Interviewer: What surface does the binder cover on this FABP domain-containing protein from Macrostomum lignano?

Designer: A largely hydrophobic patch formed by a target helix and nearby loop and strand residues. The 68-residue minibinder lays two helices across it. All structures and binding effects here are computed, not measured.

Interviewer: The target sequence is: MTENSALFGTWEGYKSENIEAVMEKAGASFLVKKVSSNANPTMTISKVDNKVIRIASKMLAFSVEQELELGGIRRFKPPQGDEQDCTAEWRDGKLLVFAGKPGADVRGPDGIVQTREVLDNGEMLLTMQAGDTVGHRWFKRK

The starting binder is: DEDLKELKEAFEQLKKLIEELKKEIDKTEDPEEKRRYKADLKVLFEKLEKLGEKIKRAIKEKKKGKKN

Predicted complex (target, then binder):
């Protein structure tokens, strides 16, 4: 499990693929689906300490901040959505975030997986997966 | 200037989302689904109002900077 400090920083989204379908599969509300699919987010990823990663996102007029525990579960209530149990881990220099309904197996088949990685060209790729449905977002370092 | 441009763009995009949601409310026959959409609409109007106030403040700050 290798941390990649290149992921830390502020990232400006410029391209997205299949995000509405992922949100639909995940059971997101109409508002969440439309905000998520019609905006280029700005995302700041930072290390709070050895166990906690912070991810702050801004999309249109909506802002979300989440702290994730590496190897532990934290419950999170997004402003425009339902509560989730979330955990994070480093894998081969990628940051994986698993989310599920409170009390469920966050790594189970009904969960959502977000994978963040720095590509060879220095951009960040966010891959979002809900079941068999996969979407992507591309970011340039700001 | 970059902040003001971003605020105005977000304002226009929120207006578009509000119009889309109003259309969905008109189409929706399921009372529970319609209620959820109306709750979402209220959130959008609250965000639009706050964004409008931020834009007004940003414009006032620019005018104060010019009038020394």
């Amino acid at each position: 499990m290798t941390e990649n400090s290149a992921l830390f920083g502020t990232w400006e989204g410029y391209k997205s693929e299949n995000i509405e379908a992922v949100m639909e599969k995940a059971g997101a509300s109409f508002l969440v689906k439309k905000v998520s699919s019609n905006a280029n987010p700005t995302m700041t990823i930072s290390k709070v300490d050895n166990k906690v990663i912070r991810i702050a996102s801004k999309m249109l007029a909506f802002s979300v901040e989440q702290e994730l525990e590496l190897g532990g579960i934290r419950r999170f209530k997004p402003p425009q959505g339902d509560e989730q149990d979330c955990t994070a881990e480093w894998r081969d220099g990628k940051l994986l975030v698993f989310a599920g309904k409170p009390g469920a197996d966050v790594r189970g088949p009904d969960g959502i997986v977000q994978t963040r990685e720095v590509l060879d060209n220095g951009e960040m790729l966010l891959t979002m997966q809900a079941g068999d449905t996969v979407g992507h977002r591309w970011f340039k370092r700001k | 200037d970059e902040d003001l441009k971003e605020l105005k763009e977000a304002f226009e995009q929120l207006k578009k989302l509000i119009e889309e949601l109003k259309k969905e409310i008109d189409k929706t026959e399921d009372p529970e689904e319609k209620r959820r959409y109306k709750a979402d609409l209220k959130v959008l109007f609250e965000k639009l109002e706050k964004l409008g106030e931020k834009i007004k403040r940003a414009i006032k700050e620019k005018k104060k900077g010019k009038k020394n």

What does R35A do?

Designer: Arg35, on the binder's second helix, has no steady target contact. The variant is expected to bind about as well as the start. Alanine makes no contact either, so the position probably contributes little.

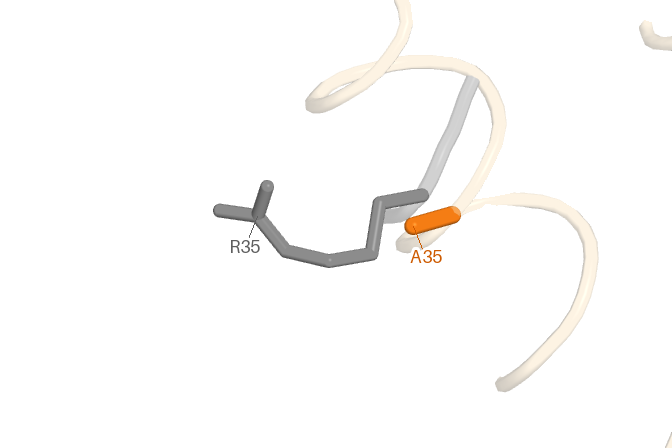
R35A has no target residue near enough to draw; close-ups show old side chains in gray, new ones in orange and target residues in blue. Only one of the repeated predictions is pictured each time, with dashes for its possible hydrogen bonds; only those that persist from model to model count as bonds in the text.

Interviewer: And A10N, on the first helix?

Designer: Ala10 rests against the target's Leu60. Predicted binding is essentially unchanged. Asparagine keeps that contact, suggesting room for a small polar group. The starting design remains the running best.

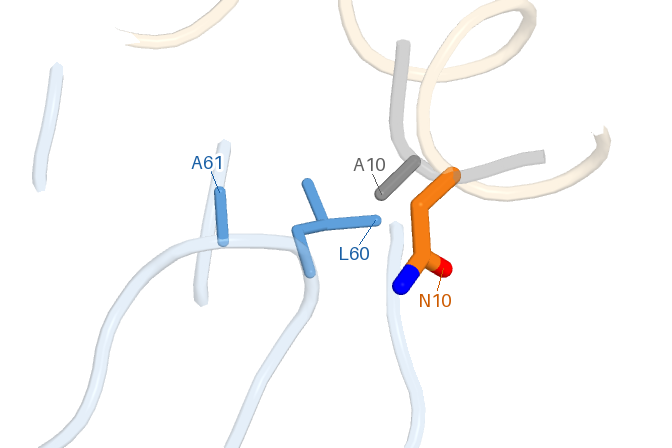
A10N beside the target's Leu60 and Ala61.

Interviewer: What about K16M+V43L?

Designer: The binder's Lys16 has no steady contact, while Val43, on the second helix, leans on the target's Leu31. This variant is expected to be a stronger binder and becomes the running best. Met16 still has no steady partner, and Leu43 only grazes the target's Gln80. Those contacts don't explain the gain, and neither mutation can be credited alone.

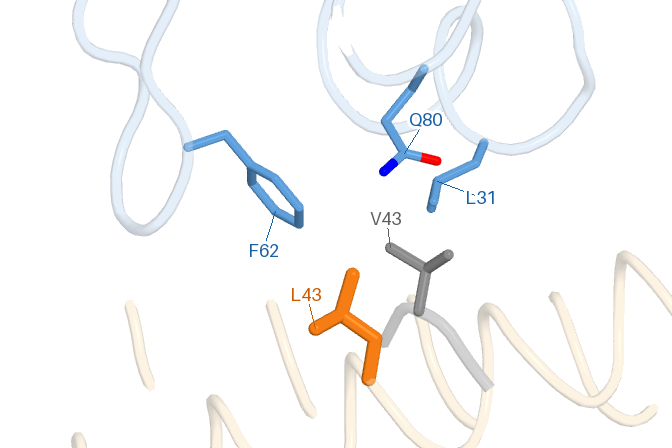
V43L with the target's Leu31, Phe62 and Gln80.

Interviewer: Back at position 10, how does A10R fare?

Designer: It replaces the alanine touching the target's Leu60, and a weaker binder is expected. Arginine only brushes Leu60. Since asparagine is tolerated, the trouble may be length or charge beside a hydrophobic residue.

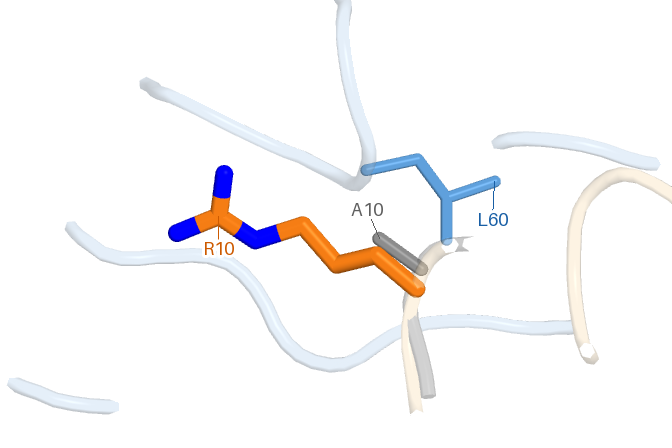
A10R next to the target's Leu60.

Interviewer: What happens with L17F?

Designer: Leu17, on the first helix, lies against the target's Lys34. The variant is expected to be a weaker binder, although phenylalanine reaches Val35, Asn38 and Leu60 on the target as well as Lys34. More contact need not mean a better fit: the rigid ring may crowd the site.

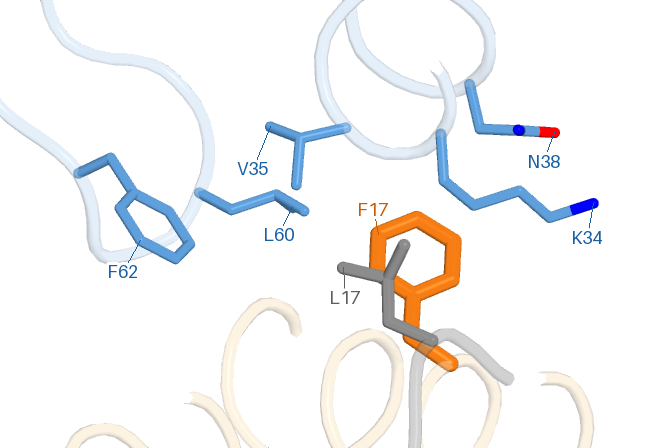
L17F among the target's Lys34, Val35, Asn38, Leu60 and Phe62.

Interviewer: And the pair E20Y+K47L?

Designer: The binder's Glu20 lightly touches the target's Phe30 and Lys34. Lys47, on the second helix, hydrogen-bonds to the backbone of the target's Ala61 and lies against Phe62. Together the mutations are expected to give a much weaker binder, with no reliable placement on the target. Leucine's side chain cannot make that hydrogen bond, and tyrosine adds bulk, but their effects can't be separated.

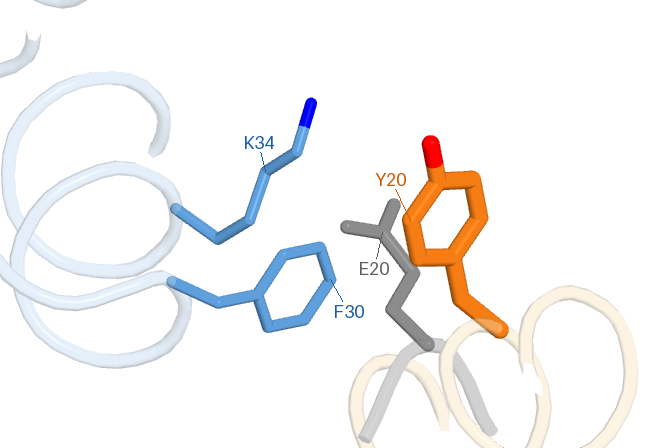
E20Y near the target's Phe30 and Lys34.

Interviewer: What does E24I bring?

Designer: Glu24, late in the first helix, sits against the target's Phe30. We expect a weaker binder, and its position on the target becomes uncertain. Isoleucine branches close to the backbone, so it may fit the ring less well than a longer, flexible side chain.

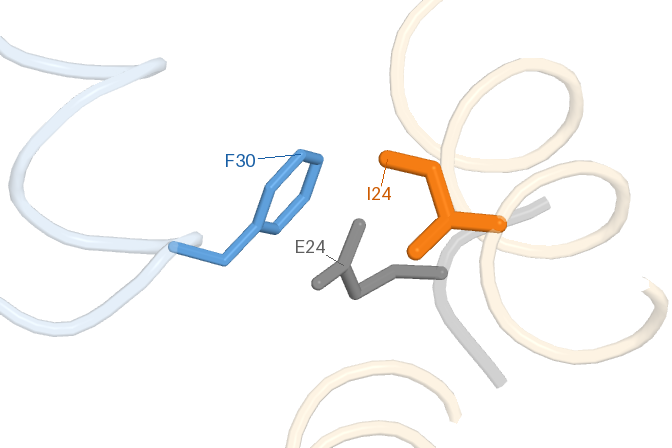
E24I beside the target's Phe30.

Interviewer: How about L44F?

Designer: Leu44, on the second helix, touches both Leu31 and Phe62 of the target. With phenylalanine, the expectation is a weaker binder, and no dependable arrangement emerges. The space between those residues probably suits leucine better than a broad ring.

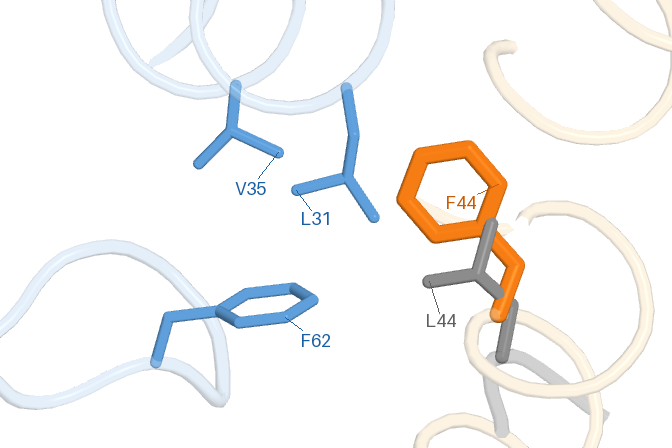
L44F with the target's Leu31, Val35 and Phe62.

Interviewer: And L17A?

Designer: That shortens the leucine lying on the target's Lys34. It is expected to be a far weaker binder, with no trustworthy docking. Alanine probably leaves a gap. Taken with phenylalanine, this suggests the site needs a medium-sized hydrophobic side chain.

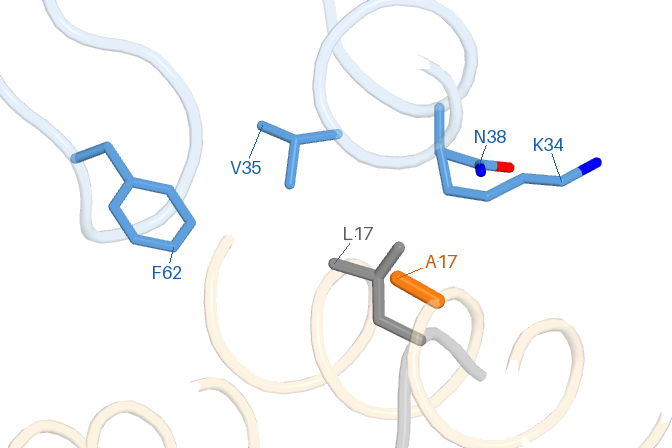
L17A facing the target's Lys34, Val35, Asn38 and Phe62.

Interviewer: What comes of L17I+L21M?

Designer: Leu17 touches the target's Lys34, and Leu21, a turn further along, touches Phe30. A stronger binder is expected, and this becomes the running best. Ile17 meets both Lys34 and Val35, while Met21 spans Phe30 and Leu31. Contact with the target's Leu60 also passes from the binder's Ala10 to Leu14. The pair may fit the target helix more closely without adding much bulk, though each mutation's share is unknown.

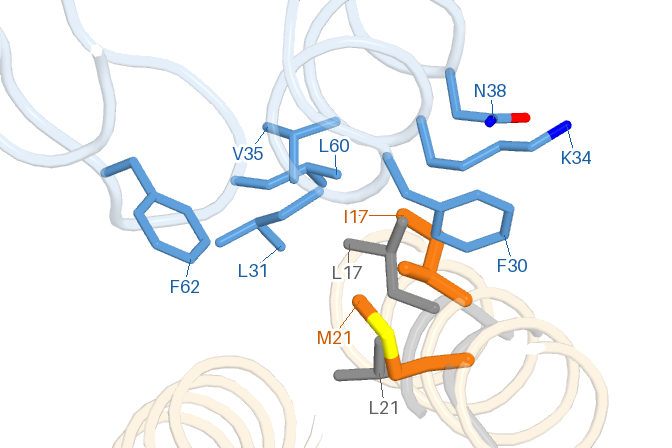
L17I+L21M with the target's Phe30, Leu31, Lys34, Val35, Asn38, Leu60 and Phe62.

Interviewer: Where does E20D lead?

Designer: In the running best, Glu20 now forms a salt bridge with the target's Lys34. Predicted binding stays about level, so the glutamate is retained. The shorter aspartate only skims Phe30 and Lys34, which suggests the bridge is worth little.

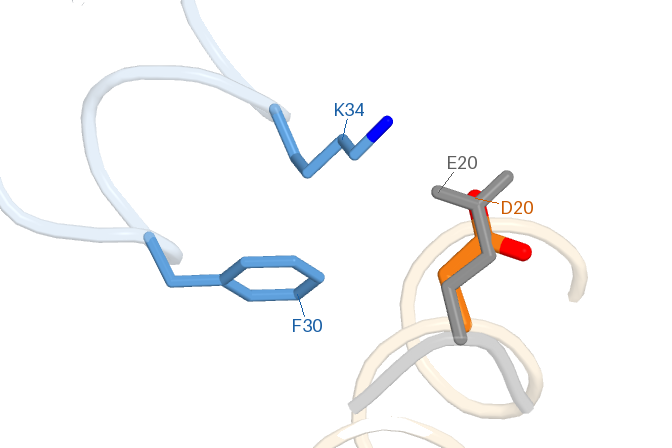
E20D near the target's Phe30 and Lys34.

Interviewer: And P31K?

Designer: The binder's Pro31, at the start of the second helix, has no steady target contact. The variant is expected to be neither stronger nor weaker, and isn't kept. Lysine finds no partner either, as one might expect away from the interface.

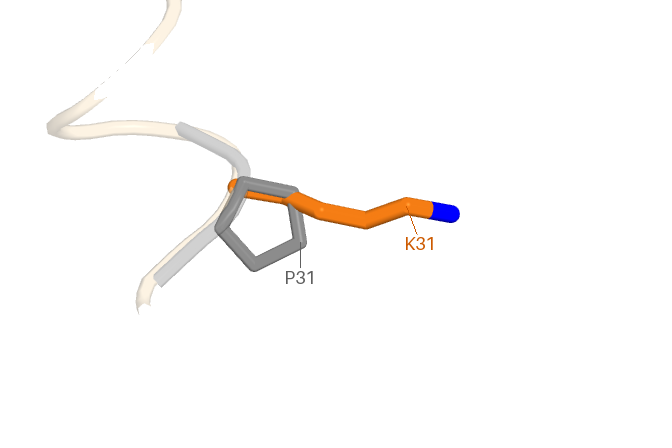
P31K, with the old binder overlaid on the new pose and no target residue close enough to draw.

Interviewer: What about L14R?

Designer: Leu14, on the first helix, covers the target's Leu60. This is expected to be a much weaker binder, and the complex can't be modelled with confidence. Arginine likely replaces a hydrophobic contact with a charge that is costly to bury.

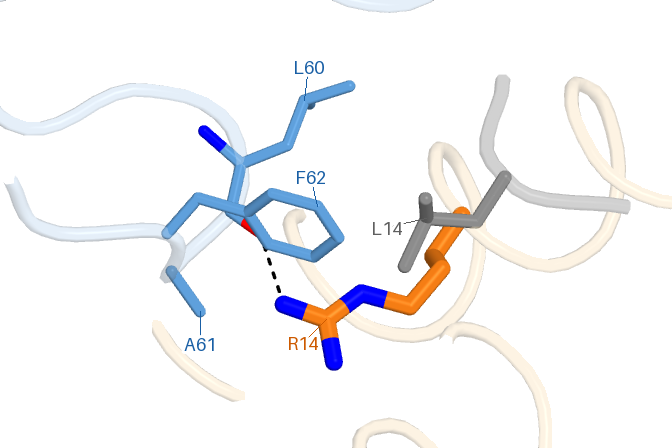
L14R beside the target's Leu60, Ala61 and Phe62.

Interviewer: How does E24Q compare?

Designer: Glu24 still rests on the target's Phe30. The variant is expected to be a stronger binder, making it the running best. Glutamine keeps the same contact, so the contacts alone don't explain it. Perhaps it helps to lose the charge beside an aromatic ring while keeping the reach that isoleucine lacks.

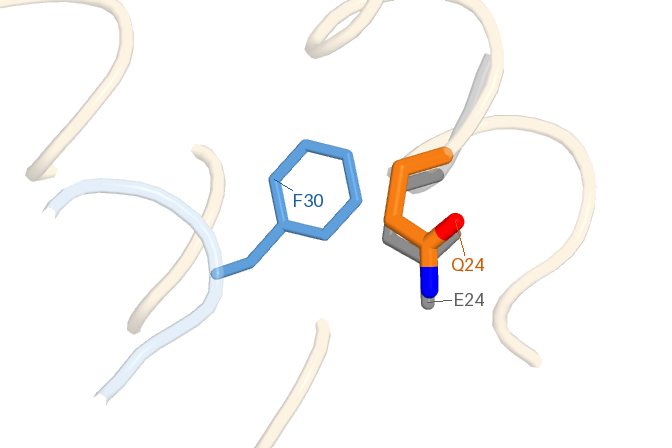
E24Q against the target's Phe30.

Interviewer: And E20P?

Designer: It replaces the glutamate paired with the target's Lys34, and a weaker binder is expected. Proline has no steady contact, and the interface shifts. The binder's Met21 and Gln24 gain contacts with Lys34, the latter a hydrogen bond, and Ile25 meets Phe30, but Leu43 and Leu44 lose the target's Phe62. Since aspartate gives up the bridge harmlessly, proline's distortion of the helix is the likelier cause.

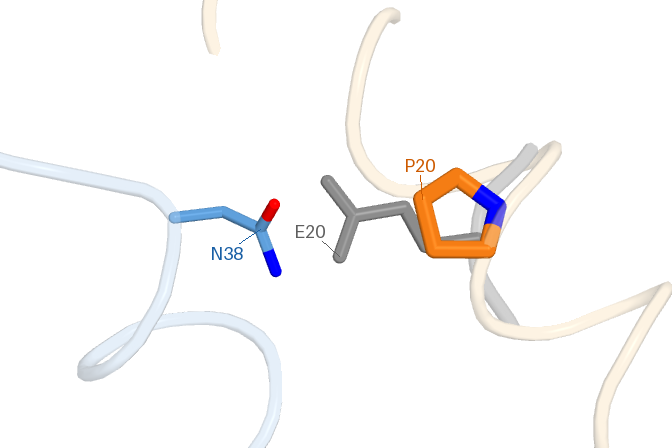
E20P with the target's Asn38, the old binder overlaid on the new pose.

Interviewer: What does Q13T do?

Designer: Gln13, on the first helix, touches the target's Leu60. Threonine is expected to make a stronger binder and joins the running best. It contacts the target's Asn38 as well as Leu60. A compact side chain with both a methyl and a hydroxyl may suit this boundary between hydrophobic and polar surface.

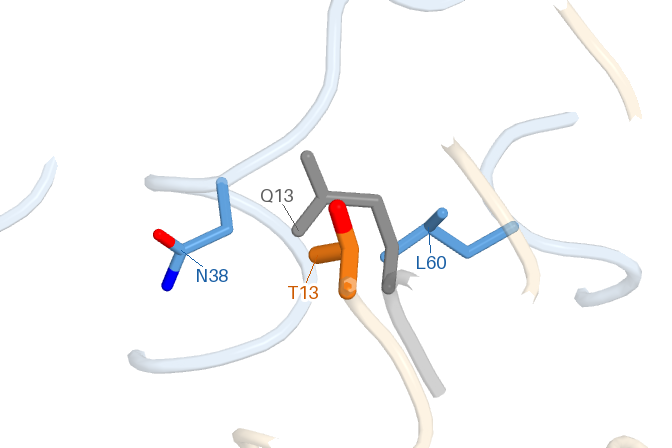
Q13T with the target's Asn38 and Leu60.

Interviewer: And E20L?

Designer: Glu20 lies along the target's Lys34 and forms the salt bridge. No real change in binding is expected, so glutamate stays. Leucine keeps the side-by-side contact without the charge, again suggesting the bridge is dispensable.

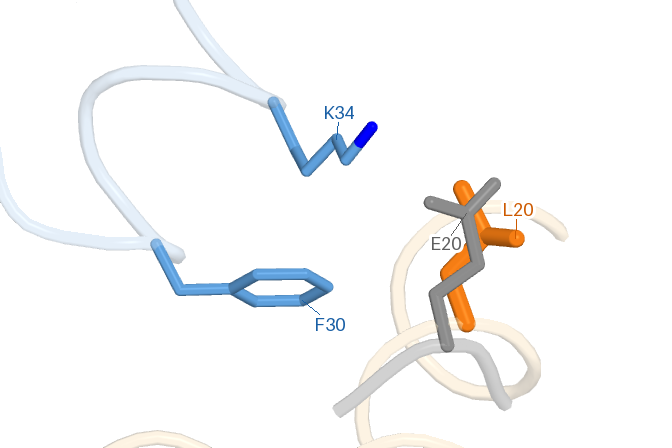
E20L near the target's Phe30 and Lys34.

Interviewer: Which design is best overall?

Designer: The one carrying Q13T+K16M+L17I+L21M+E24Q+V43L, which is expected to be a far stronger binder than the start. In its confidently modelled interface, Met16 reaches the target's Asn38, and Leu43 meets Phe62 and Gln80. Its sequence is: DEDLKELKEAFETLKMIIEEMKKQIDKTEDPEEKRRYKADLKLLFEKLEKLGEKIKRAIKEKKKGKKN

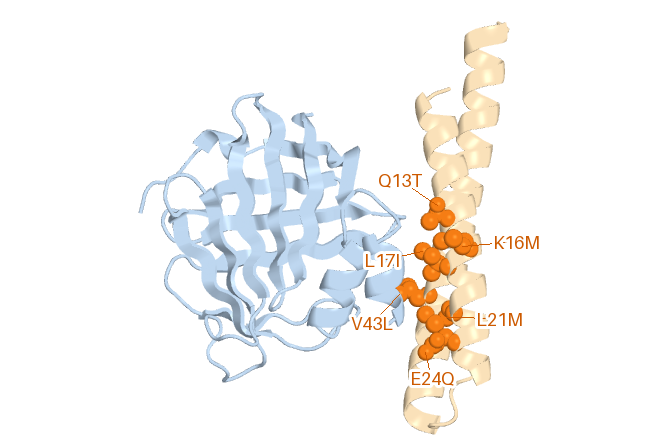
The final complex, with the target in pale blue, the binder in pale orange and side chains that differ from the start as orange spheres.

Interviewer: So what does this target want from a binder?

Designer: The predictions favor medium-sized hydrophobic side chains at the centre: Leu14 on the target's Leu60, Ile17 on Lys34 and Val35, Met21 on Phe30 and Leu31, and Leu44 on Leu31 and Phe62. At the edges they favor neutral polar residues, with Thr13 by the target's Asn38 and Leu60, and Gln24 on Phe30. The binder's Lys47 supplies a hydrogen bond to the target's Ala61 backbone, though its worth is never isolated. Position 20 accepts glutamate, aspartate or leucine.

They disfavor arginine at 10 or 14, phenylalanine at 17 or 44, alanine at 17, proline at 20, isoleucine at 24 and the pair E20Y+K47L. Matching each side chain's size and shape to its site appears to matter more than adding bulk or charge.